Researcher: The target is a restriction endonuclease domain-containing protein from a Dehalococcoidia bacterium: MPVKELRDQRHTGTVAEIAQSRFPYPSEDHPELETLLNDPEPSMSVGEWEGEPLYPDIVVVRRPGQWLEFMAQVETADTMTDEQAEKKWLPFSKMGELLLYVPAGQVQQAKRLCRKHGINYKGIRTWRYRPVWGLTIAEA

The starting antibody Fv is: VH: EVTLKESGPALVKPTQTLTLTCTFSGFSLSSSDFGAGWIRQPPGKALEWLANIFGDDDKDYNPSLKNRLTISKDTSKNQVVLTMTNMDPVDTATYYCARMVKNIIMVWGQGTMVTVSS VL: DIQMTQSPSSLSASVGDRVTITCLASEDIMKKLAWYQQKPGKAPKLLIYAASSLQSGVPSRFSGSGSGTDYTLTISSLQPEDFATYYCQQDDIIPWTFGGGTKVEIK

Predicted starting complex, target first:
């Protein structure tokens, strides 16, 4: 399997696991919320930027009417780039509240990219997989 | 039966570095599911998690104390070591080591009281 | 950080009473919640993990329930040896955080 295809599968798996762990909506406590995923396939645009529809990895909406509550974007080590911040994080942050889920050890890079590109985020959390214990999420 | 024993100084002066050692009995630090942590409790106050270390030498630190804490293990001595720099009177507490299974604190040591005073 | 608000801070009850202690998390912790008992001068002891799973060796009069942000520890029939302080703790998002404790006094 090509290296890019393995990274894409890892991203898709991480998005799904973060969504299940943190945003399992609708839920008993939040029957009015719904979580929609845009990876591996787009399903819910949050708006347009320079004529292109925007698809954050995780979109939480309020029912009825699918009103945007917030967005979450999941990054991997290879996507922690100026291009990603400029072309995705910045436009997403203009549509609503954006949460960033970045790999462990990448918090300072995420903050640097947000400062450089003028990105207002709601919060940053880290993710990592432990060999025995699986996905771990930490506050930045 | 897993037991843990903390050891270290009872009294530390402000600005000094605290070193605490936790010795495991009945459990090997070489185990694939090894996990240990440190928690402290100031007198009459809530518990505060400090740090974890796992079998793959993976570590987590409480962000509020990250610049002051170092956790390590010595598998040959079956010991976990916590070092905390720049001690202050507010750091006066009972310090517990613990066996972790995943994120669950399964077994606590009996604790060691550390007083920070000039 | 996920804040854990525990109530009441203290309570008094008679032997045989049903005791209920609550723990509120500042956000959904997905049932990743533990309860500990601490007697004076002793280390804490795990009672319940994963919100409702009873630790081995813990008497069946202890039970845990809850989901989302709201969690409860129940002692169905208080015994003299249950005089202690009880803490909740979330293990969902680092840093792991504890409630402020509930001191249970027996009348």
């Amino acid at each position: 399997m090509p290296v890019k295809e393995l990274r894409d599968q890892r991203h898709t798996g991480t998005v799904a696991e973060i969504a299940q762990s943190r945003f399992p909506y609708p839920s008993e406590d939040h029957p009015e919320l719904e979580t929609l995923l845009n990876d591996p396939e787009p399903s819910m645009s949050v708006g347009e930027w320079e004529g292109e529809p925007l698809y954050p990895d995780i979109v939480v909406v309020r029912r009825p009417g699918q009103w945007l509550e917030f967005m979450a974007q999941v990054e991997t080590a290879d996507t922690m780039t100026d291009e990603q911040a400029e072309k995705k994080w910045l436009p997403f942050s203009k549509m609503g509240e954006l949460l960033l889920y970045v790999p462990a050890g990448q918090v300072q890079q995420a903050k640097r990219l947000c400062r450089k590109h003028g990105i207002n985020y709601k919060g940053i959390r880290t993710w990592r997989y432990r060999p025995v214990w699986g996905l771990t999420i930490a506050e930045a | 039966e897993v037991t843990l024993k903390e050891s270290g100084p009872a009294l530390v002066k402000p600005t000094q570095t605290l070193t605490l050692t936790c010795t495991f009995s009945g459990f090997s630090l070489s185990s694939s599911d090894f996990g240990a942590g440190w928690i402290r409790q100031p007198p009459g106050k809530a518990l505060e998690w400090l740090a974890n270390i796992f079998g793959d030498d993976d570590k987590d630190y409480n962000p509020s104390l990250k610049n002051r804490l170092t956790i390590s293990k010595d598998t040959s001595k079956n010991q976990v070591v916590l070092t905390m720099t720049n001690m202050d009177p507010v750091d006066t507490a009972t310090y517990y080591c613990a066996r972790m299974v995943k994120n669950i604190i399964m077994v606590w040591g009996q604790g060691t009281m550390v007083t920070v005073s000039s | 950080d996920i804040q854990m608000t525990q109530s009441p801070s203290s309570l008094s009850a008679s032997v045989g009473d049903r005791v209920t202690i609550t723990c509120l998390a500042s956000e959904d912790i997905m049932k990743k919640l533990a309860w500990y008992q601490q007697k004076p001068g002793k280390a804490p002891k795990l009672l319940i993990y994963a919100a409702s799973s009873l630790q081995s060796g813990v008497p069946s009069r202890f039970s845990g329930s809850g989901s989302g942000t709201d969690y409860t520890l129940t002692i169905s029939s208080l015994q003299p040896e249950d005089f202690a302080t009880y803490y909740c703790q979330q293990d969902d998002i680092i840093p792991w955080t504890f409630g402020g404790g509930t001191k249970v006094e027996i009348k």

Where do they meet?

Modeller: Binder residues carry HC or LC for heavy or light chain, numbered sequentially along each; the others are the target's. HC CDR-H2 faces Arg128, Arg130 and Trp133. The LC covers helical Ser21 and Arg22 and the strand from Ile137 to Glu139. All structures and outcomes here are computed, with none checked by experiment.

Researcher: What about glutamate in place of HC Asp58 and tyrosine in place of LC Met30?

Modeller: Predicted affinity is lower. HC Asp58 salt-bridges Arg128 and Arg130, while LC Met30 in CDR-L1 rests against Ser21, Arg22 and Pro24. Larger replacements may fit poorly, but the mutant cannot be reliably placed.

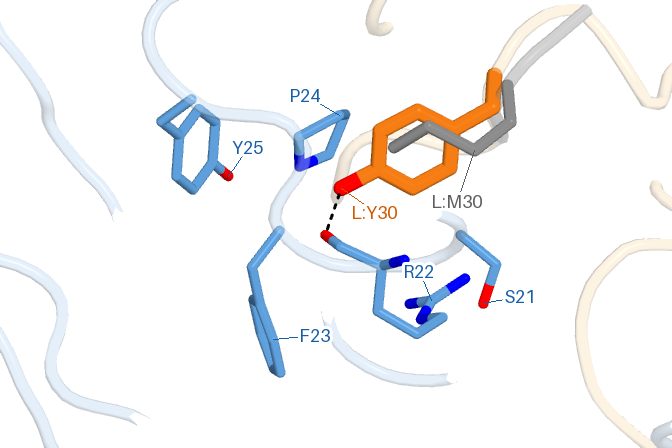
Tyrosine (orange) in place of LC Met30 (gray), with target Ser21, Arg22 and Pro24 in blue. The close-ups each come from a single predicted structure, whose polar contacts are dashed; the description keeps to bonds found in a majority of the models.

Researcher: Tyrosine in place of HC Asp33, glycine in place of HC Phe54 and histidine in place of HC Lys102?

Modeller: That scores below the start. All three originals border Trp133, and HC Phe54 also meets Arg130. Losing its ring plausibly costs packing, though the new arrangement is uncertain.

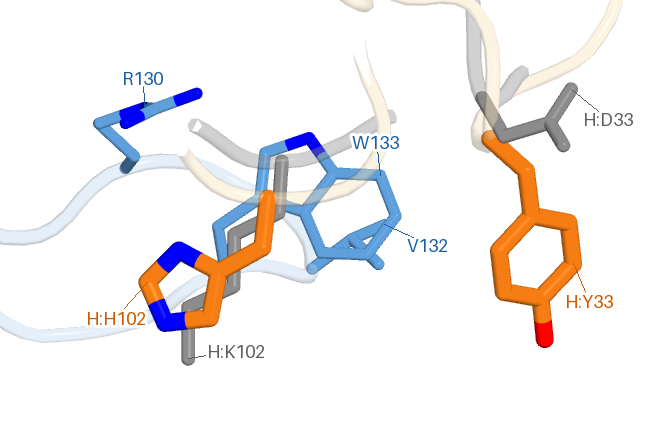
HC His102 and HC Tyr33 near Val132 and Trp133.

Researcher: Tyrosine in place of HC Asp56, valine in place of HC Asp60 and lysine in place of LC Glu27?

Modeller: Lower predicted affinity, without a dependable pose. HC Asp56 only grazes Pro131, but HC Asp60 pairs with Arg128 and Arg130, and LC Glu27 with Arg22 and Arg125. Neither valine nor lysine can supply those salt bridges.

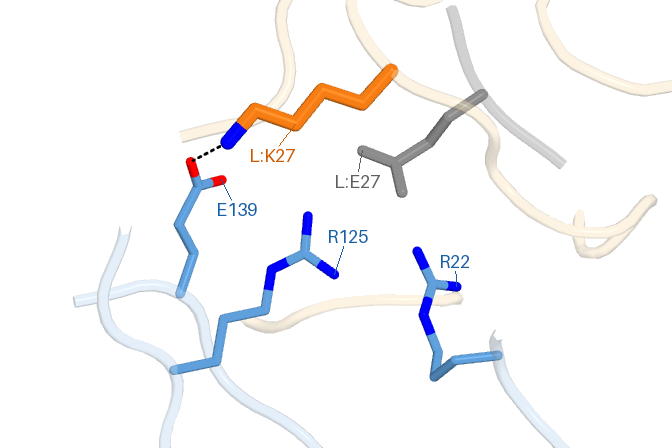
Lysine in place of LC Glu27, near Arg22, Arg125 and Glu139.

Researcher: Phenylalanine in place of HC Asp33, aspartate in place of LC Ile93 and tyrosine in place of LC Pro95?

Modeller: This scores far below the start. In CDR-L3, LC Ile93 nestles among Arg22, Arg125 and Ile137 to Glu139, and LC Pro95 meets Glu139. Burying a charge there may be costly, although the geometry is unresolved.

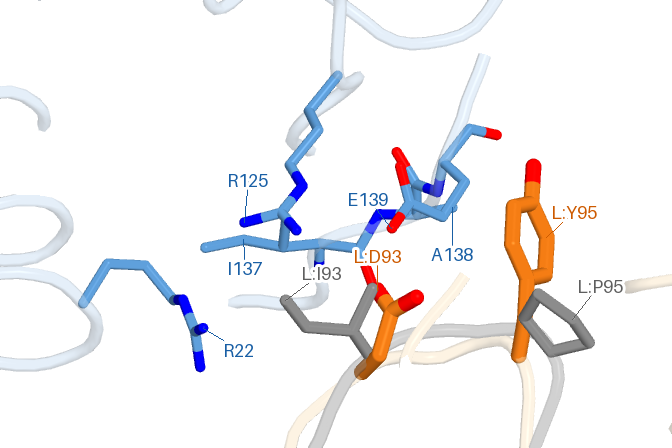
LC Asp93 and LC Tyr95 overlaid on the earlier pose, near Arg22, Ile137 and Glu139.

Researcher: Threonine in place of HC Asp60 and glutamate in place of LC Ile94?

Modeller: Predicted affinity is lower, and placement is unclear. Threonine removes a charge partner of Arg128 and Arg130. LC Ile94 contacts Ala138 and hydrogen-bonds backbone to backbone with Ile137 and Glu139, whose charge might repel glutamate.

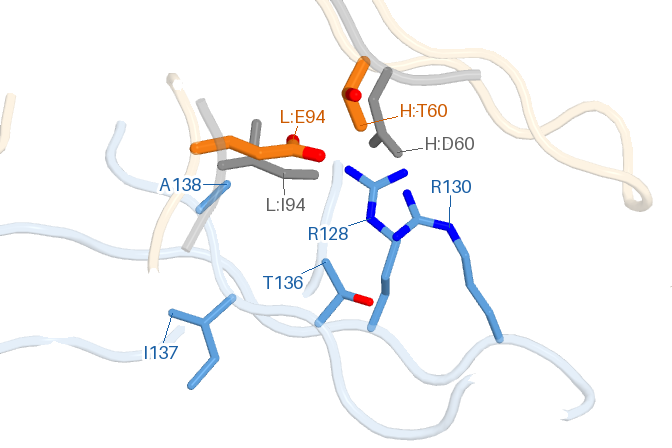
LC Glu94 and HC Thr60 with Arg128, Arg130 and Ala138.

Researcher: Leucine in place of HC Asp33, glutamine in place of HC Asp58 and aspartate in place of LC Glu27?

Modeller: It scores below the start. With no trustworthy pose, I can only infer that glutamine forfeits the attraction to Arg128 and Arg130, and the shorter acid may struggle to reach Arg22 and Arg125.

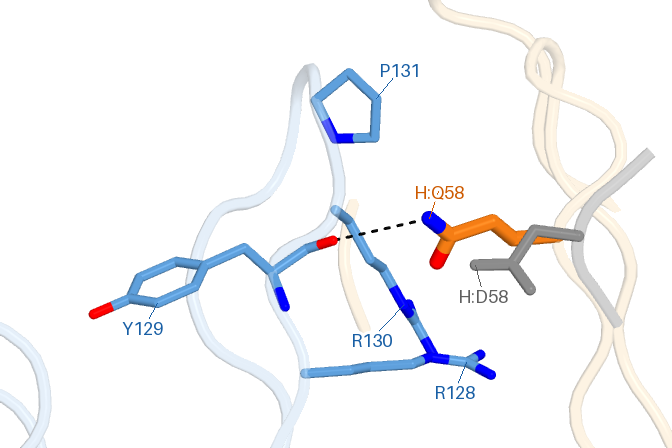
Glutamine in place of HC Asp58, near Arg128 and Arg130.

Researcher: Glutamate in place of HC Asp33, threonine in place of HC Val101 and proline in place of HC Lys102?

Modeller: Predicted affinity is much higher, and this becomes the working design. Proline lies against Trp133 as lysine did, and HC Met100 now joins it; the other two replacements make only light contact. Proline may stiffen CDR-H3 in a shape that suits the indole ring.

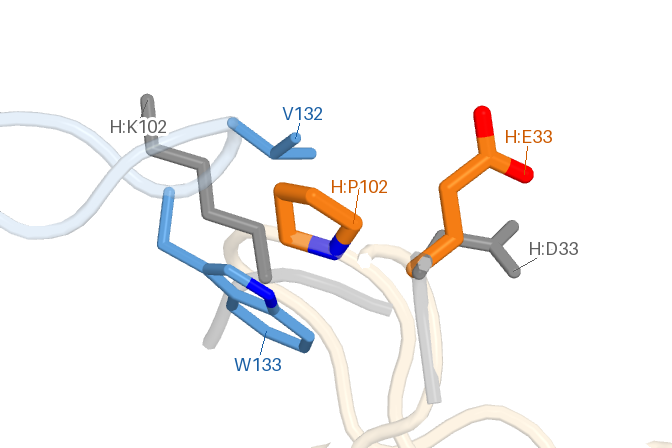
HC Pro102 and HC Glu33 beside Val132 and Trp133.

Researcher: Valine back in place of HC Thr101, and lysine in place of HC Pro102?

Modeller: That scores far below the working design. HC Met100 loses its packing with Trp133. HC Glu33 alone therefore cannot sustain the gain; the CDR-H3 pair matters, though its members are not separated.

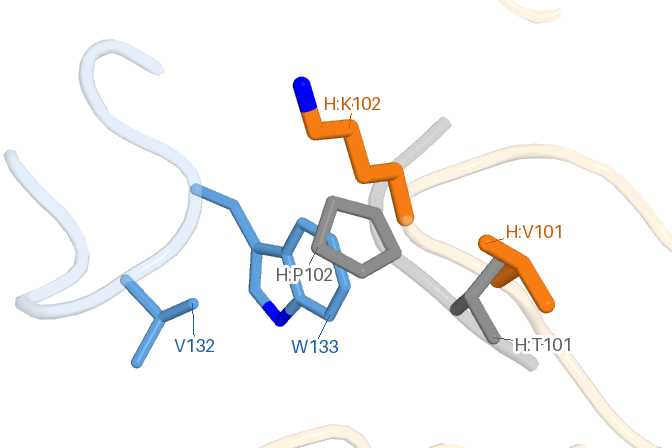
Restored HC Lys102 and HC Val101 beside Val132 and Trp133.

Researcher: Aspartate in place of HC Phe54 and glutamine in place of LC Met30?

Modeller: Predicted affinity is lower. Aspartate gains a salt bridge to Arg130 and still meets Trp133, but HC Met100 loses that ring, and glutamine merely brushes Arg22 and Pro24. The added charge pair apparently cannot repay the lost packing.

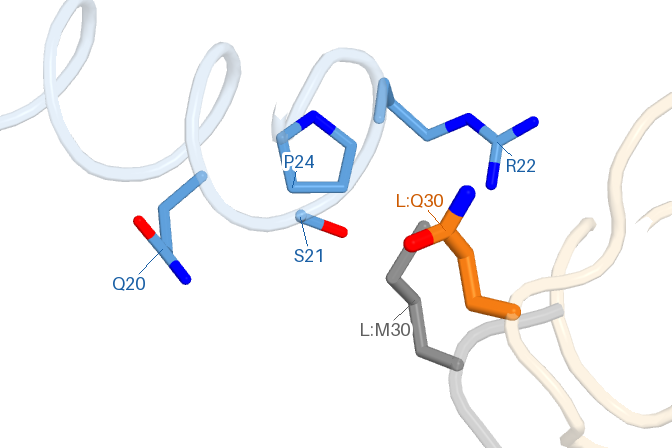
Glutamine in place of LC Met30, near Ser21, Arg22 and Pro24.

Researcher: Lysine in place of HC Asp58, and tryptophan in place of both HC Lys59 and LC Ile93?

Modeller: Much lower predicted affinity, with no settled pose. HC Lys59 bonds to Arg128 through backbone, so its role is harder to judge. The new lysine probably repels Arg128 and Arg130, and tryptophan may overfill the space around LC Ile93.

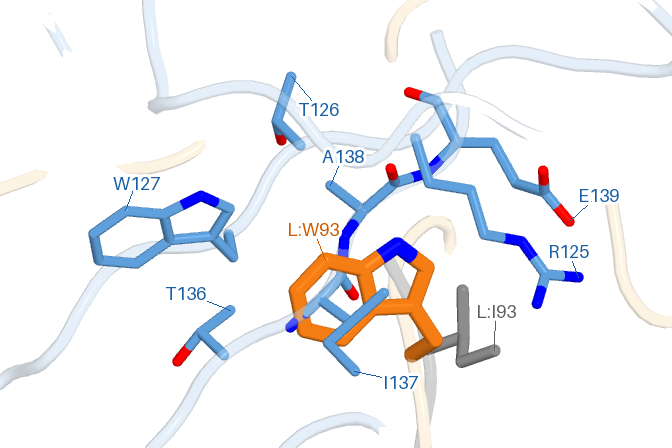
LC Trp93 overlaid on the earlier pose, near Arg125, Ile137 and Glu139.

Researcher: Leucine in place of both HC Ile104 and LC Ile94?

Modeller: This scores above the working design and replaces it. LC Leu94 keeps the backbone bonds and Ala138 contact while adding Thr136. HC Leu104 grazes Trp133, where isoleucine had no steady contact. Branching farther from the backbone may improve the fit at either position.

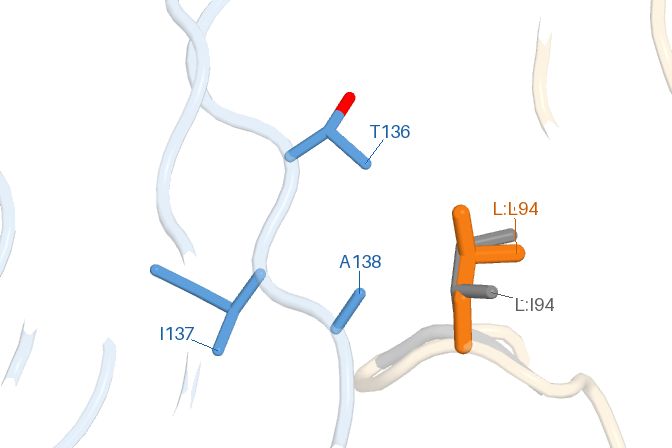
Leucine in place of LC Ile94, beside Thr136, Ile137 and Ala138.

Researcher: Tryptophan in place of both HC Leu104 and LC Asp28?

Modeller: Predicted affinity is lower. HC Trp104 presses against Trp133, and LC Trp28 against Pro24 and Ser27, keeping the backbone bond to Arg22. However, LC Met30 loses Pro24 and LC Ser67 its hydrogen bond to Asp29, suggesting that bulk displaces useful contacts.

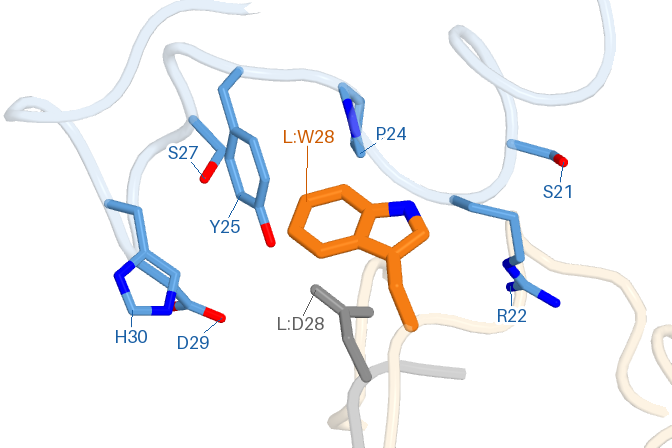
Tryptophan in place of LC Asp28, near Arg22, Pro24 and Ser27.

Researcher: Tryptophan in place of HC Asp58, methionine in place of HC Asp60 and tyrosine in place of LC Leu94?

Modeller: The mutant scores far below the working design and cannot be positioned reliably. Both acids facing Arg128 and Arg130 disappear, and tyrosine may crowd the strand at Thr136 and Ala138.

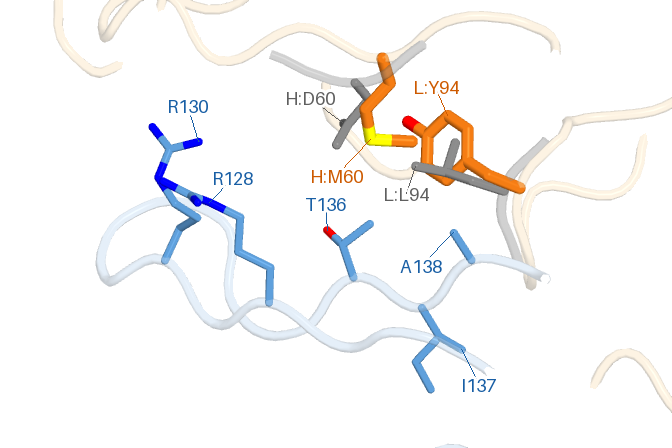
LC Tyr94 and HC Met60 with Arg128, Arg130 and Thr136.

Researcher: Tryptophan in place of HC Phe54, glutamine in place of HC Lys59 and tyrosine in place of LC Met30?

Modeller: Predicted affinity is far lower. Bigger side chains may not fit against Arg130 and Trp133, or Arg22 and Pro24, but the new contacts are too uncertain to tell.

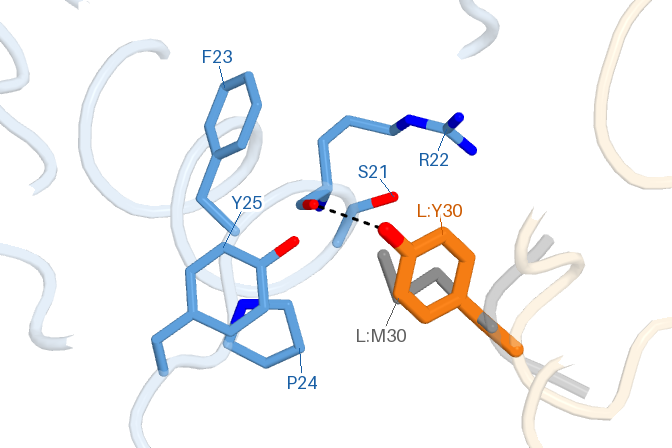
Tyrosine in place of LC Met30, near Arg22 and Pro24.

Researcher: Phenylalanine in place of HC Glu33, glutamine in place of LC Asp28 and tyrosine in place of LC Asp92?

Modeller: It scores far below the working design, with no clear pose. Arg22 takes a salt bridge from LC Asp92 and a backbone bond from LC Asp28, so removing these acids plausibly loosens that patch.

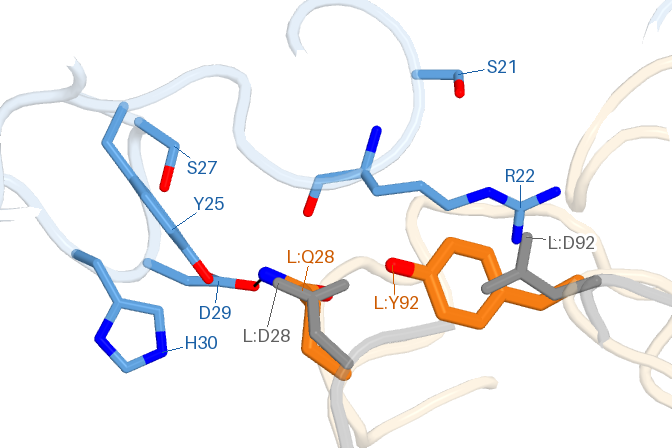
LC Tyr92 and LC Gln28 near Ser21, Arg22 and Asp29.

Researcher: Arginine in place of HC Gly35 and histidine in place of LC Met30?

Modeller: Predicted affinity is lower. Histidine keeps methionine's packing and adds hydrogen bonds to Ser21 and Arg22. Arginine, in CDR-H1, leans on Trp133, which glycine hardly reached. Yet HC Asp58, HC Met100 and HC Pro102 lose packing with Arg128, Trp133 and Val132 respectively, perhaps through crowding.

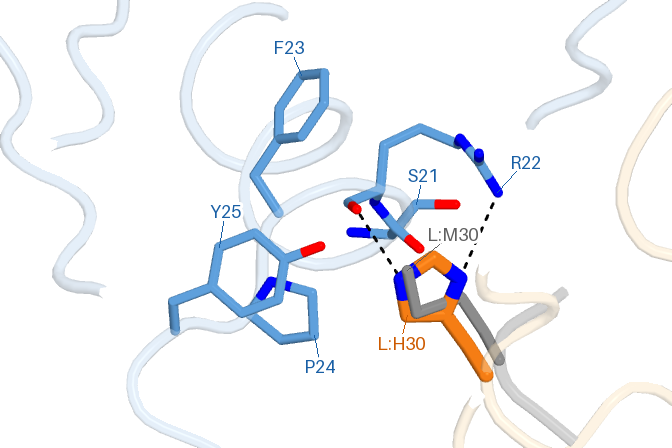
Histidine in place of LC Met30, near Ser21, Arg22 and Pro24.

Researcher: Isoleucine in place of HC Glu33, tyrosine in place of HC Phe34 and asparagine in place of HC Thr101?

Modeller: This scores below the working design. All three positions skim Trp133 before and after, and only a faint touch on Val132 goes, so the contacts do not explain it.

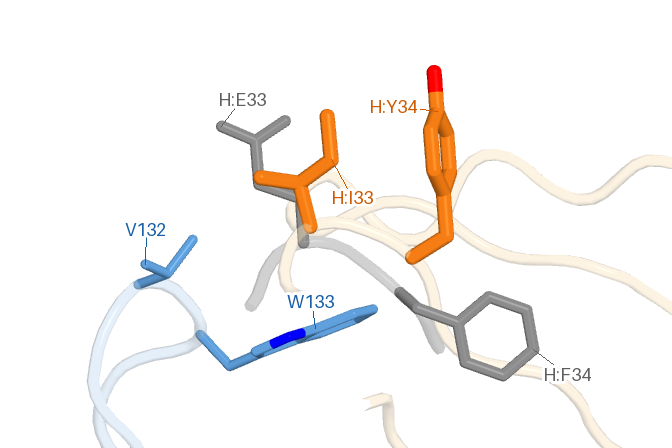
HC Ile33 and HC Tyr34 near Val132 and Trp133.

Researcher: Which design is best overall?

Modeller: The one carrying HC Glu33, HC Thr101, HC Pro102, HC Leu104 and LC Leu94. Its predicted affinity is much higher than the start's, with moderate confidence in the interface: VH: EVTLKESGPALVKPTQTLTLTCTFSGFSLSSSEFGAGWIRQPPGKALEWLANIFGDDDKDYNPSLKNRLTISKDTSKNQVVLTMTNMDPVDTATYYCARMTPNLIMVWGQGTMVTVSS VL: DIQMTQSPSSLSASVGDRVTITCLASEDIMKKLAWYQQKPGKAPKLLIYAASSLQSGVPSRFSGSGSGTDYTLTISSLQPEDFATYYCQQDDILPWTFGGGTKVEIK

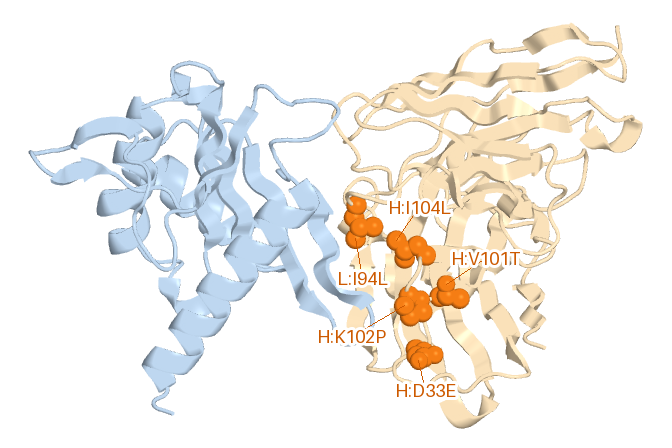
The final complex, with target pale blue, binder pale orange and changed side chains as orange spheres.

Researcher: What does this target want from a binder?

Modeller: The predictions favor acids facing its arginines: HC Asp58 and HC Asp60 for Arg128 and Arg130, and LC Glu27 and LC Asp92 around Arg22. They favor nonpolar packing on Trp133 from HC Phe54, HC Met100 and HC Pro102, flexible LC Met30 against Pro24, and aliphatic LC Ile93 and LC Leu94 along the Thr136 to Glu139 strand, with backbone pairing intact.

Mutants that remove those acids, put charges on those aliphatic positions or add bulky rings fare worse, even when some gain contacts. Since the mutations come in groups, each position's preference remains an inference.